Practice questions on a nanobody against a bacteriocin immunity protein

How do you grip a helical surface that is oily in one spot and charged in the next? The target here is a bacteriocin immunity protein from Lactococcus. The site offers oily or aromatic residues (F4, I15, Y17, A20, L21, L23), acids (E11, E14, D27, E41), bases (R30, R37, K38) and the polar N18. A binder has to bury the oily patches without leaving the charged and polar groups poorly matched.

The binder is a nanobody, numbered straight along its chain. In the starting design, T33 in CDR1 and I58 in CDR2 reach L21, L23 and R30, while CDR3 lies near N18 and F4. Framework residues also take part: Y37, Q44, R45, L47 and W107 meet Y17, L21, E14 and the stretch from R37 to N42. The structures and all the effects described below are computed from models and interface scores; none has been measured in an experiment.

Target sequence: MEKFAISNDQEFLEILYNYALNLNIKDRERKIVQLGRKELENKVYSLSVANRMVASFQREAISSRLSKDTSVLYNSLKDYISKNIPLGTPRVAGINAAYDL
Starting binder sequence: QVQLQESGGGLVQPGGSLRLSCAASGSTSSISTMGWYRQAPGKQRELVAAINRAGDTIYADSVKGRFTISRDNAKNTVYLQMNSLKPEDTAVYYCTAQIGSRFAAYWGQGTQVTVSS

Computed backbone of the complex, before any changes:
Amino acid sequence: MEKFAISNDQEFLEILYNYALNLNIKDRERKIVQLGRKELENKVYSLSVANRMVASFQREAISSRLSKDTSVLYNSLKDYISKNIPLGTPRVAGINAAYDL
Amino acid sequence: QVQLQESGGGLVQPGGSLRLSCAASGSTSSISTMGWYRQAPGKQRELVAAINRAGDTIYADSVKGRFTISRDNAKNTVYLQMNSLKPEDTAVYYCTAQIGSRFAAYWGQGTQVTVSS
Repeated sequence: MEKFAISNDQEFLEILYNYALNLNIKDRERKIVQLGRKELENKVYSLSVANRMVASFQREAISSRLSKDTSVLYNSLKDYISKNIPLGTPRVAGINAAYDL
Repeated sequence: QVQLQESGGGLVQPGGSLRLSCAASGSTSSISTMGWYRQAPGKQRELVAAINRAGDTIYADSVKGRFTISRDNAKNTVYLQMNSLKPEDTAVYYCTAQIGSRFAAYWGQGTQVTVSS
């Protein structure tokens, strides 16, 4: 599955700035991207932001397929969580983390 | 590496107009999307507008109908025509460019736009 590495919080933030500019993603997907960016700018813990974005994309995917470019971001966020999660961090599945759109 | 140079900011009365320009130089062949963010004092940066090489555009709801983004691909320059300016448009405006599908974003230094009587 196509994905990219997210190495640190600054890179994560820059990725979200760039994804907000991506004209090939759906409006609701862009809204999720911008909400995540705003939380990162407010210094919210980056794994929490990644979890909320993943939950939000999962909810969107129930009703319609994610755009190709958003699917890449989604996979990359899941990889970021998997590689960086400390023991005891709440799982995305089964939590009410998703953004209100 | 890409360098972005904004111009066209300034002081203008409410209802007035300004045109911002942003010229890209350096390794510009990979630039896909160019756009503008703005940041008012005490606020977070917000997306204003973006345009791809094909001329497709997006706008923030707050500027639709008043701002027009355009692009000269041969000059690697993006323009933001700002009409019917309001005090709430007062901000530093940052040009940004996206290289390819990867995530190297480039930012200009910013240009101040002040809308005040």

Each mutant is compared with the parent sequence, meaning the best design so far. Try to predict each result before reading on.

Suppose the change is N52->T in CDR2, where N52 only grazes the target's L23. What does the smaller side chain do? The mutant is less likely to bind, by the model, and the parent sequence stays. Yet T52 sits more firmly against L23, and L47 gains contact with A20. The contacts therefore don't explain the loss.

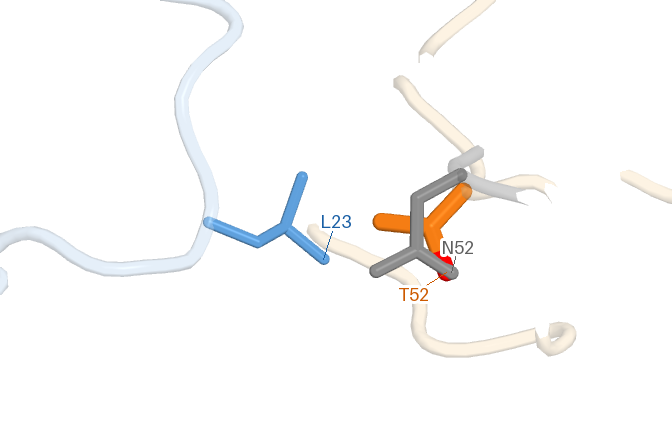
Close-up of N52->T beside the target's L23, with the old side chain in gray, the new one in orange and the target in blue. In every panel, a dashed line is a polar contact in that particular model; the text counts only contacts that most of the models share.

What if N52->L/F103->Y are made together? N52 lightly touches L23, and F103, in CDR3, makes a hydrogen bond from its backbone to the target's N18. The predicted loss is large, and the changes are dropped. The model finds no reliable placement for this mutant, so its contacts can't be read, and the pair alone doesn't show which change is responsible.

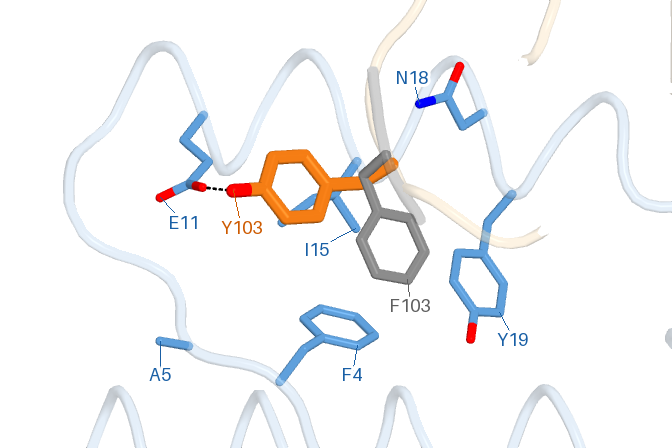
Close-up of F103->Y with the target's F4, A5, E11, I15, N18 and Y19.

Now take F103->N by itself. The parent's F103 holds N18 through its backbone, which every residue has. Does the side chain matter? The change is predicted to impair binding severely, so F103 remains. No dependable pose emerges. A likely reason is that asparagine swaps a large nonpolar side chain for a small polar one.

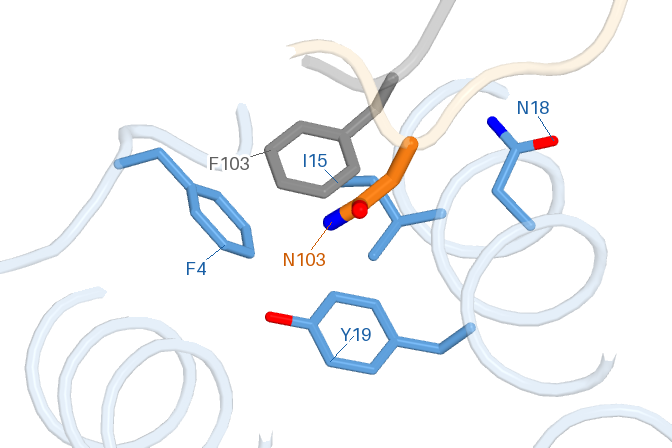
Close-up of F103->N, laid onto the earlier design's pose, with the target's F4, I15, N18 and Y19.

Consider I58->W in CDR2. I58 rests against the target's L23 and R30; how does a large aromatic ring compare? This mutant is more likely to bind, by the model, and becomes the parent sequence. W58 keeps R30 but gives up L23, while L47 picks up A20. The broad, electron-rich ring probably suits the positively charged arginine.

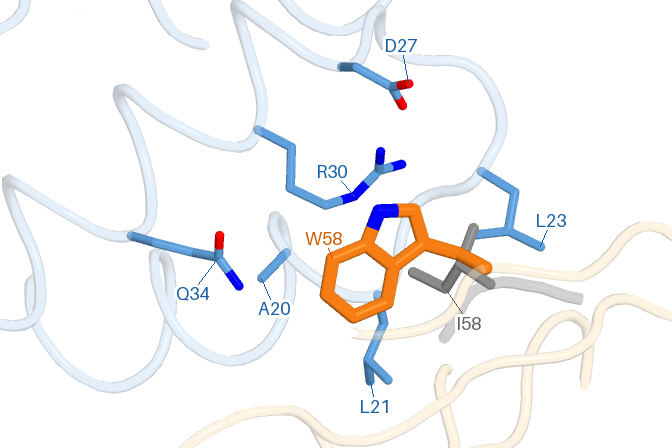
Close-up of I58->W with the target's A20, L21, L23, D27, R30 and Q34.

With W58 in place, N52 packs against L23 and D56 just brushes it. What follows from N52->L/D56->T, which makes this part of CDR2 less polar and removes a negative charge? A large predicted loss, and neither change is kept. L52 still packs on L23, T56 still brushes it, and A50 and W58 now reach it too. More contact with L23 has not helped, and the contacts don't say why.

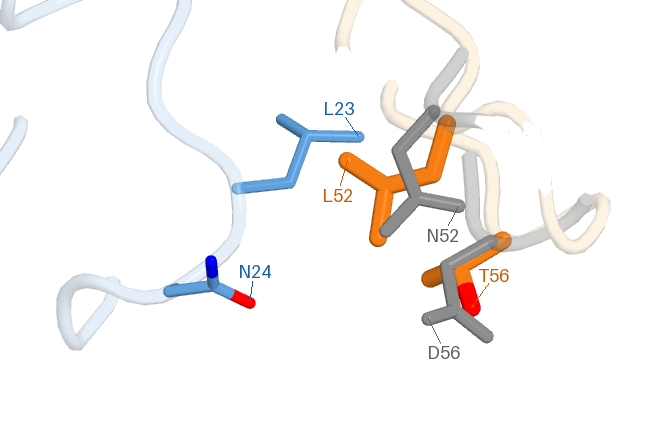
Close-up of N52->L/D56->T with the target's L23 and N24.

T33 in CDR1 packs on the target's L21. What does T33->S do, given that it removes one methyl group and keeps the hydroxyl? It is predicted to improve binding, and S33 joins the parent sequence. S33 still packs on L21, and its side chain now hydrogen-bonds to L21's backbone. Q98 also gains contact with L21 and N22. The smaller side chain may simply leave more room for that bond.

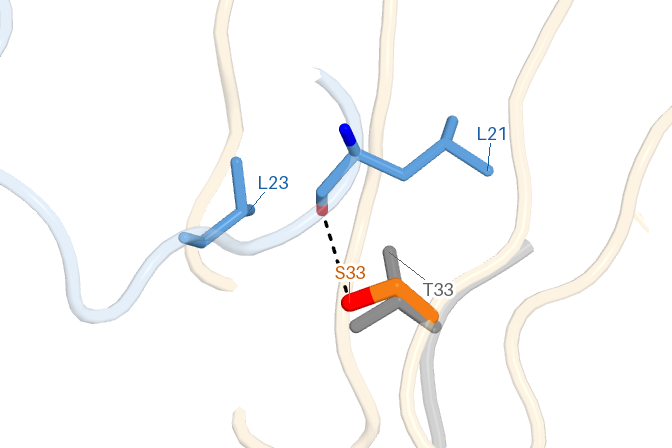
Close-up of T33->S with the target's L21 and L23.

G35 in CDR1 and A104 in CDR3 are both small, and they lightly touch L21 and N18 respectively. What happens with G35->S/A104->L? The mutant is far less likely to bind, by the model, and the parent sequence is unchanged. No trustworthy pose is available. Both changes add bulk, which may be the trouble, but the pair cannot show where.

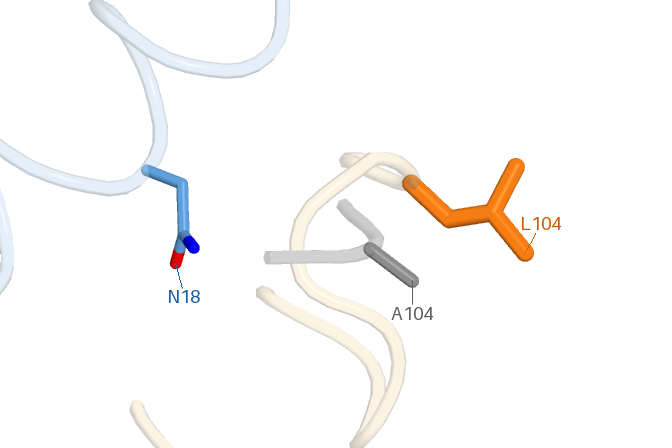
Close-up of A104->L with the target's N18.

In the current parent sequence, R102 in CDR3 has no steady contact with the target. Does R102->H make a difference? Hardly any: predicted binding is about level, so R102 stays. H102 does pack on F4, an aromatic neighbor, but that added contact brings no clear benefit.

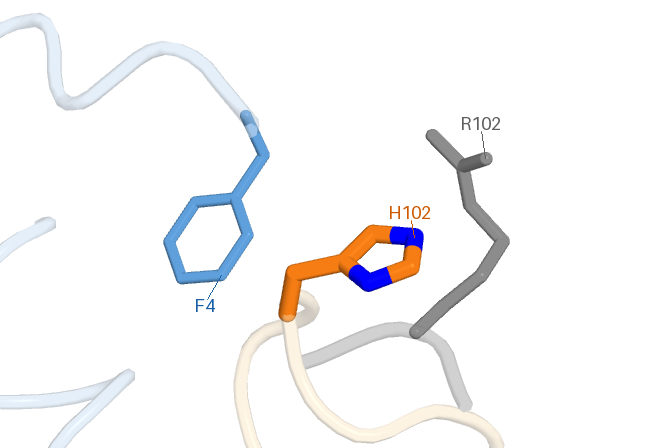
Close-up of R102->H with the target's F4, the old binder laid onto the new pose.

How about A97->Y/F103->M, two changes in CDR3? A97 brushes L21, and F103 bonds to N18 through its backbone. The model sees no real difference, and the parent sequence is retained. Y97 brushes both N18 and L21, and M103 keeps the backbone bond. Methionine is also large and nonpolar, which may be why it is tolerated.

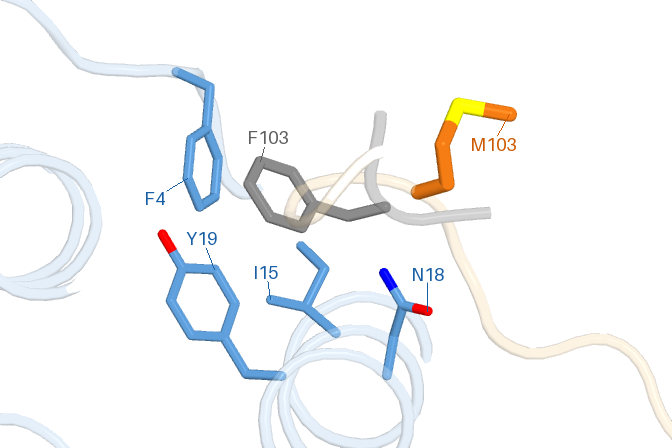
Close-up of F103->M with the target's F4, I15, N18 and Y19.

S33 now bonds to L21's backbone and packs on L21, while W58 packs on R30. What would S33->Y/W58->E do, with the glutamate offering R30 an opposite charge? The predicted loss is large, and both old residues stay. The model settles on no pose. Opposite charge near R30 is evidently not enough to save this pair, though the fault could lie with either change.

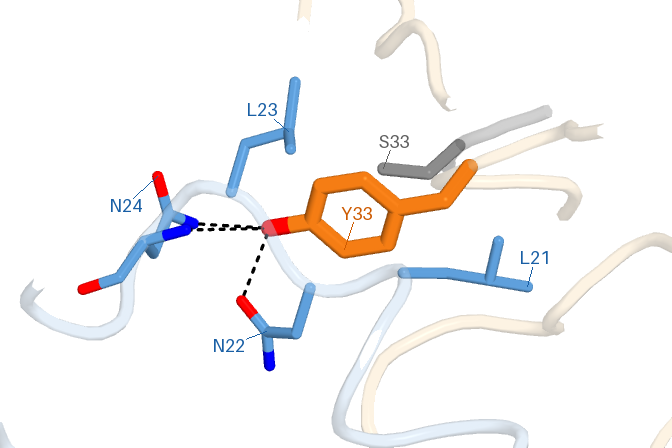
Close-up of S33->Y with the target's L21, N22, L23 and N24.

D56 brushes L23, and F103 makes its backbone bond to N18. Does D56->E/F103->Y, which keeps one charge and one aromatic ring, alter the balance? Predicted binding is essentially unchanged, and the parent sequence stands. Y103 keeps the backbone bond and packs on F4 and I15, and W107 gains a hydrogen bond to E14. Q98, however, loses its bond to N18's backbone, so gains and losses may cancel.

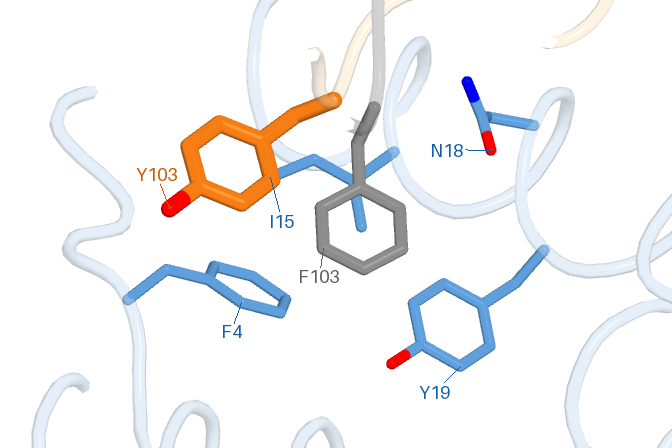
Close-up of F103->Y with the target's F4, I15, N18 and Y19.

Q98 in CDR3 hydrogen-bonds to N18's backbone through its side chain and packs on L21 and N22. Can the shorter threonine in Q98->T replace it? By the model, the two are about equally likely to bind, so Q98 is kept. T98 packs on N18 and L21 but loses the bond. L47 gains L21 and A104 gains E14, while Q44 lets go of E41. Again, the trade may roughly even out.

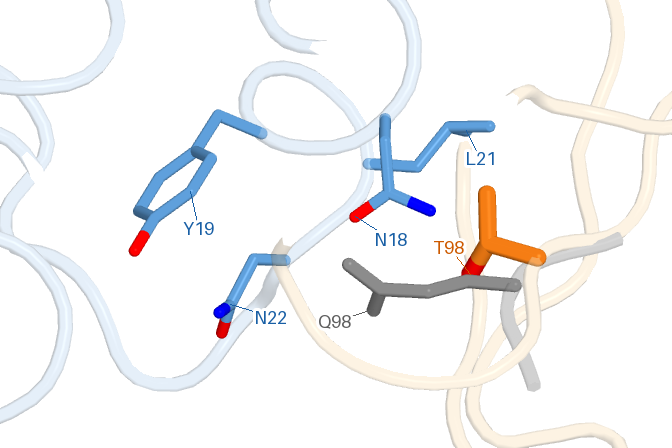
Close-up of Q98->T with the target's N18, Y19, L21 and N22.

T96, also in CDR3, only grazes L21. Is its side chain dispensable, as T96->G would test? The change is predicted to impair binding, and T96 remains. G96 still grazes L21, and Q98 even gains a hydrogen bond to N18, so the contacts don't account for the loss. Glycine's extra flexibility may loosen the loop.

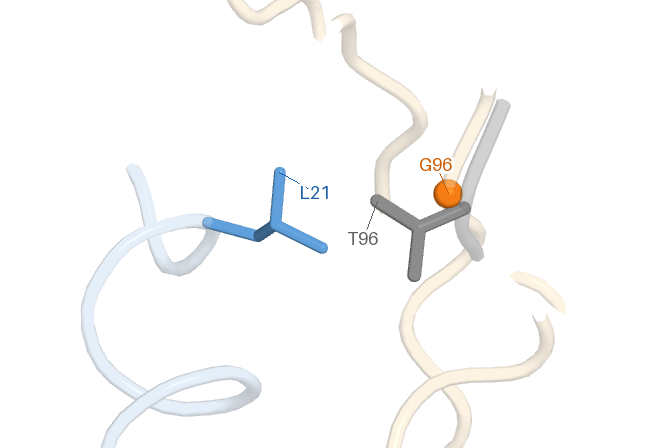
Close-up of T96->G with the target's L21.

I51 and D56 in CDR2 both lightly touch L23. What does adding two aromatic rings, I51->F/D56->Y, achieve? A predicted loss, so the parent sequence is kept. F51 and Y56 touch L23 no more firmly than before, although L47 gains L21 and A50 gains L23. Those additions don't explain the result, and the changes can't be separated.

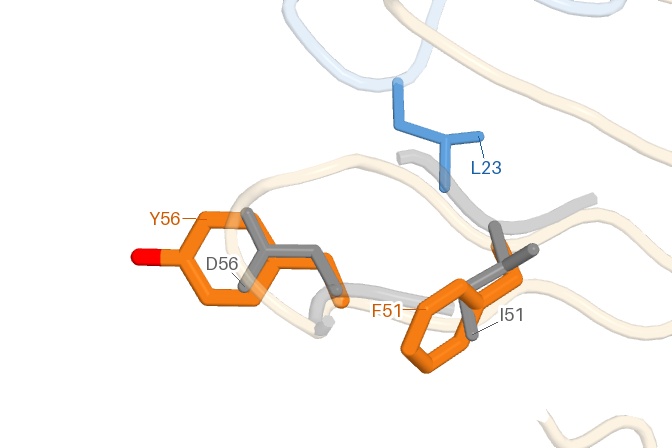
Close-up of I51->F/D56->Y with the target's L23.

N52 packs on L23. Would an aromatic side chain, N52->Y, do the job better? This mutant is much less likely to bind, by the model, and N52 stays. No pose can be relied on. Tyrosine's bulk may be a problem, but size is not the whole story, since the smaller threonine also loses here.

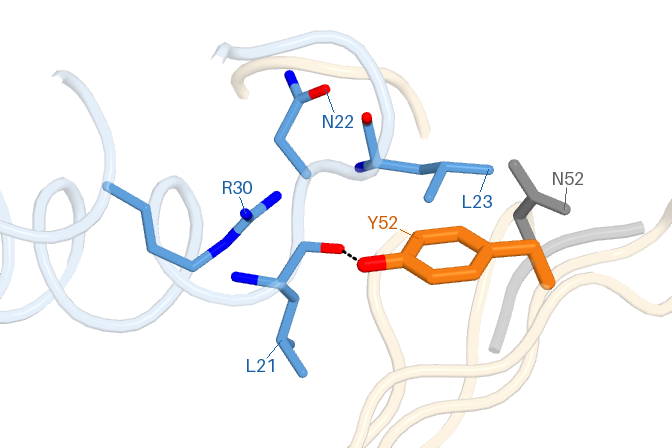
Close-up of N52->Y with the target's L21, N22, L23 and R30.

A105 in CDR3 packs on N18. What does A105->R do, putting a long, charged side chain in place of a methyl group? It brings a large predicted loss, and A105 is retained. R105 does hydrogen-bond to N18, but Y37 loses its bond to Y17's backbone, R45 loses its packing on Y17, and Q44 loses E41. The large side chain probably disturbs the neighboring framework contacts.

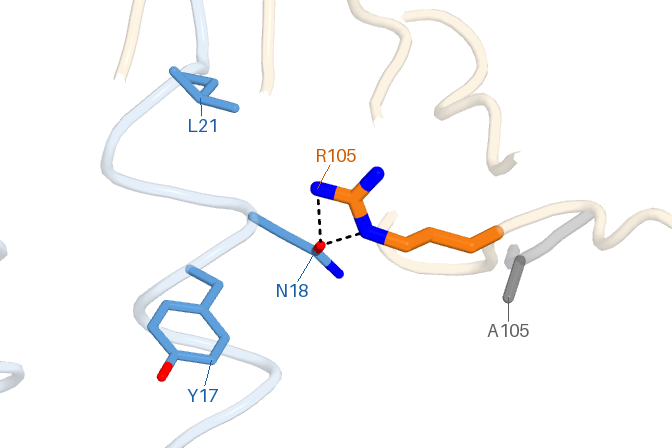
Close-up of A105->R with the target's Y17, N18 and L21, the old binder laid onto the new pose.

F103 bonds to N18 through its backbone, and its neighbor A104 only brushes N18. What if the aromatic ring moves one place along, as in F103->I/A104->F? The mutant is predicted to bind better, and both changes enter the parent sequence. I103 keeps the backbone bond and packs on F4 and I15; F104 packs on E11, E14 and I15. R45 and Q98 gain hydrogen bonds to E41 and N18. Two nonpolar side chains beside F4 and I15 probably help, but the credit belongs to the pair.

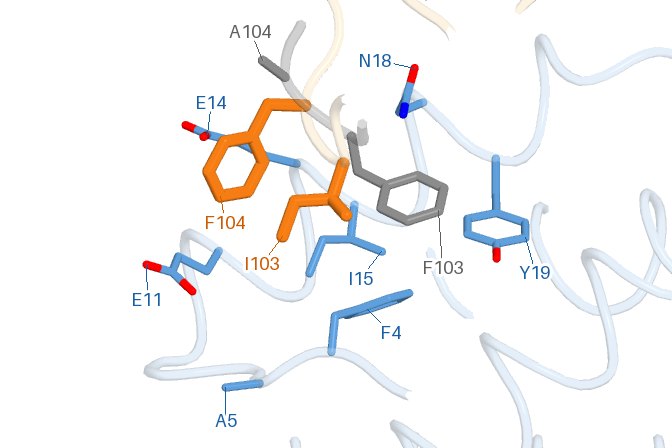
Close-up of F103->I/A104->F with the target's F4, A5, E11, E14, I15, N18 and Y19.

In CDR1, S33 bonds to L21's backbone and G35 grazes L21. Do two amides, S33->N/G35->N, add useful hydrogen bonds? They do add bonds, yet the predicted loss is large, and the parent sequence stays. N33 bonds to N18's backbone and N35 to N18, but the whole pose shifts. S101 and I103 find new partners, while Q44 loses R37 and K38. The new polar contacts probably don't repay what the shift costs.

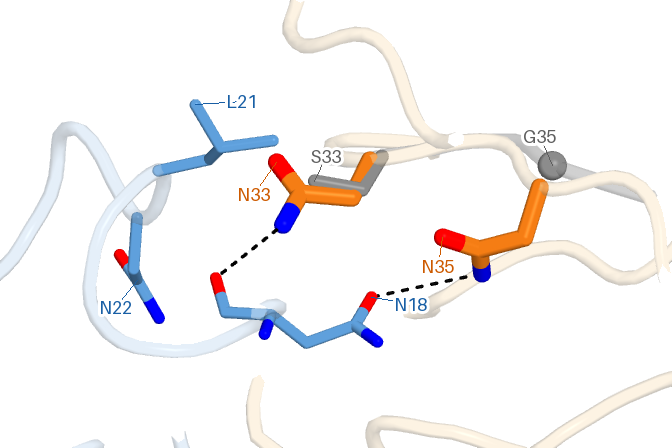
Close-up of S33->N/G35->N with the target's N18, L21 and N22, the old binder laid onto the new pose.

The best design overall therefore carries I58->W, T33->S and F103->I/A104->F, and it is predicted to bind far better than the starting design.

Final binder sequence: QVQLQESGGGLVQPGGSLRLSCAASGSTSSISSMGWYRQAPGKQRELVAAINRAGDTWYADSVKGRFTISRDNAKNTVYLQMNSLKPEDTAVYYCTAQIGSRIFAYWGQGTQVTVSS

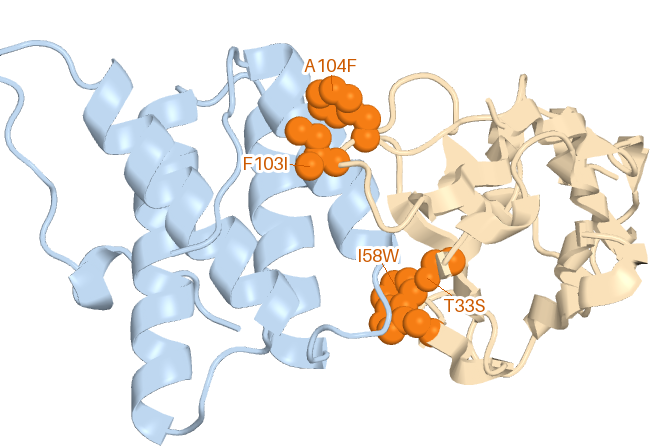
The whole final complex, with the target in pale blue, the binder in pale orange and the side chains that differ from the start as orange spheres.

What does this target want from a binder? The predictions favor a broad aromatic at 58, against R30 and Q34, and a small hydroxyl at 33 that can bond to L21's backbone. At 103 they favor a sizeable, mostly nonpolar side chain: isoleucine is in the best design, methionine and tyrosine each appear in a pair that breaks even, and asparagine fails alone. Phenylalanine at 104 looks good beside I103, though it is untested alone.

Asparagine at 52 is worth keeping. Threonine and tyrosine each lose alone, and leucine sits in two losing pairs, for reasons the contacts don't reveal. T96 also earns its place over glycine. A105 is best left small, since arginine there is costly, and G35 should be changed with caution, because both pairs that alter it lose heavily. Positions 98 and 102 look more forgiving: threonine and histidine, respectively, make little difference.

The framework carries much of the modelled interface. Y37 and R45 hold Y17, Q44 holds the stretch from R37 to N42, L47 covers A20, and W107 packs on Y17. None of these residues was varied, so their value is inferred from contacts alone. Above all, avoid changes that disturb this grip, and don't judge a mutant by its new contacts: several gain them and are still predicted to bind worse.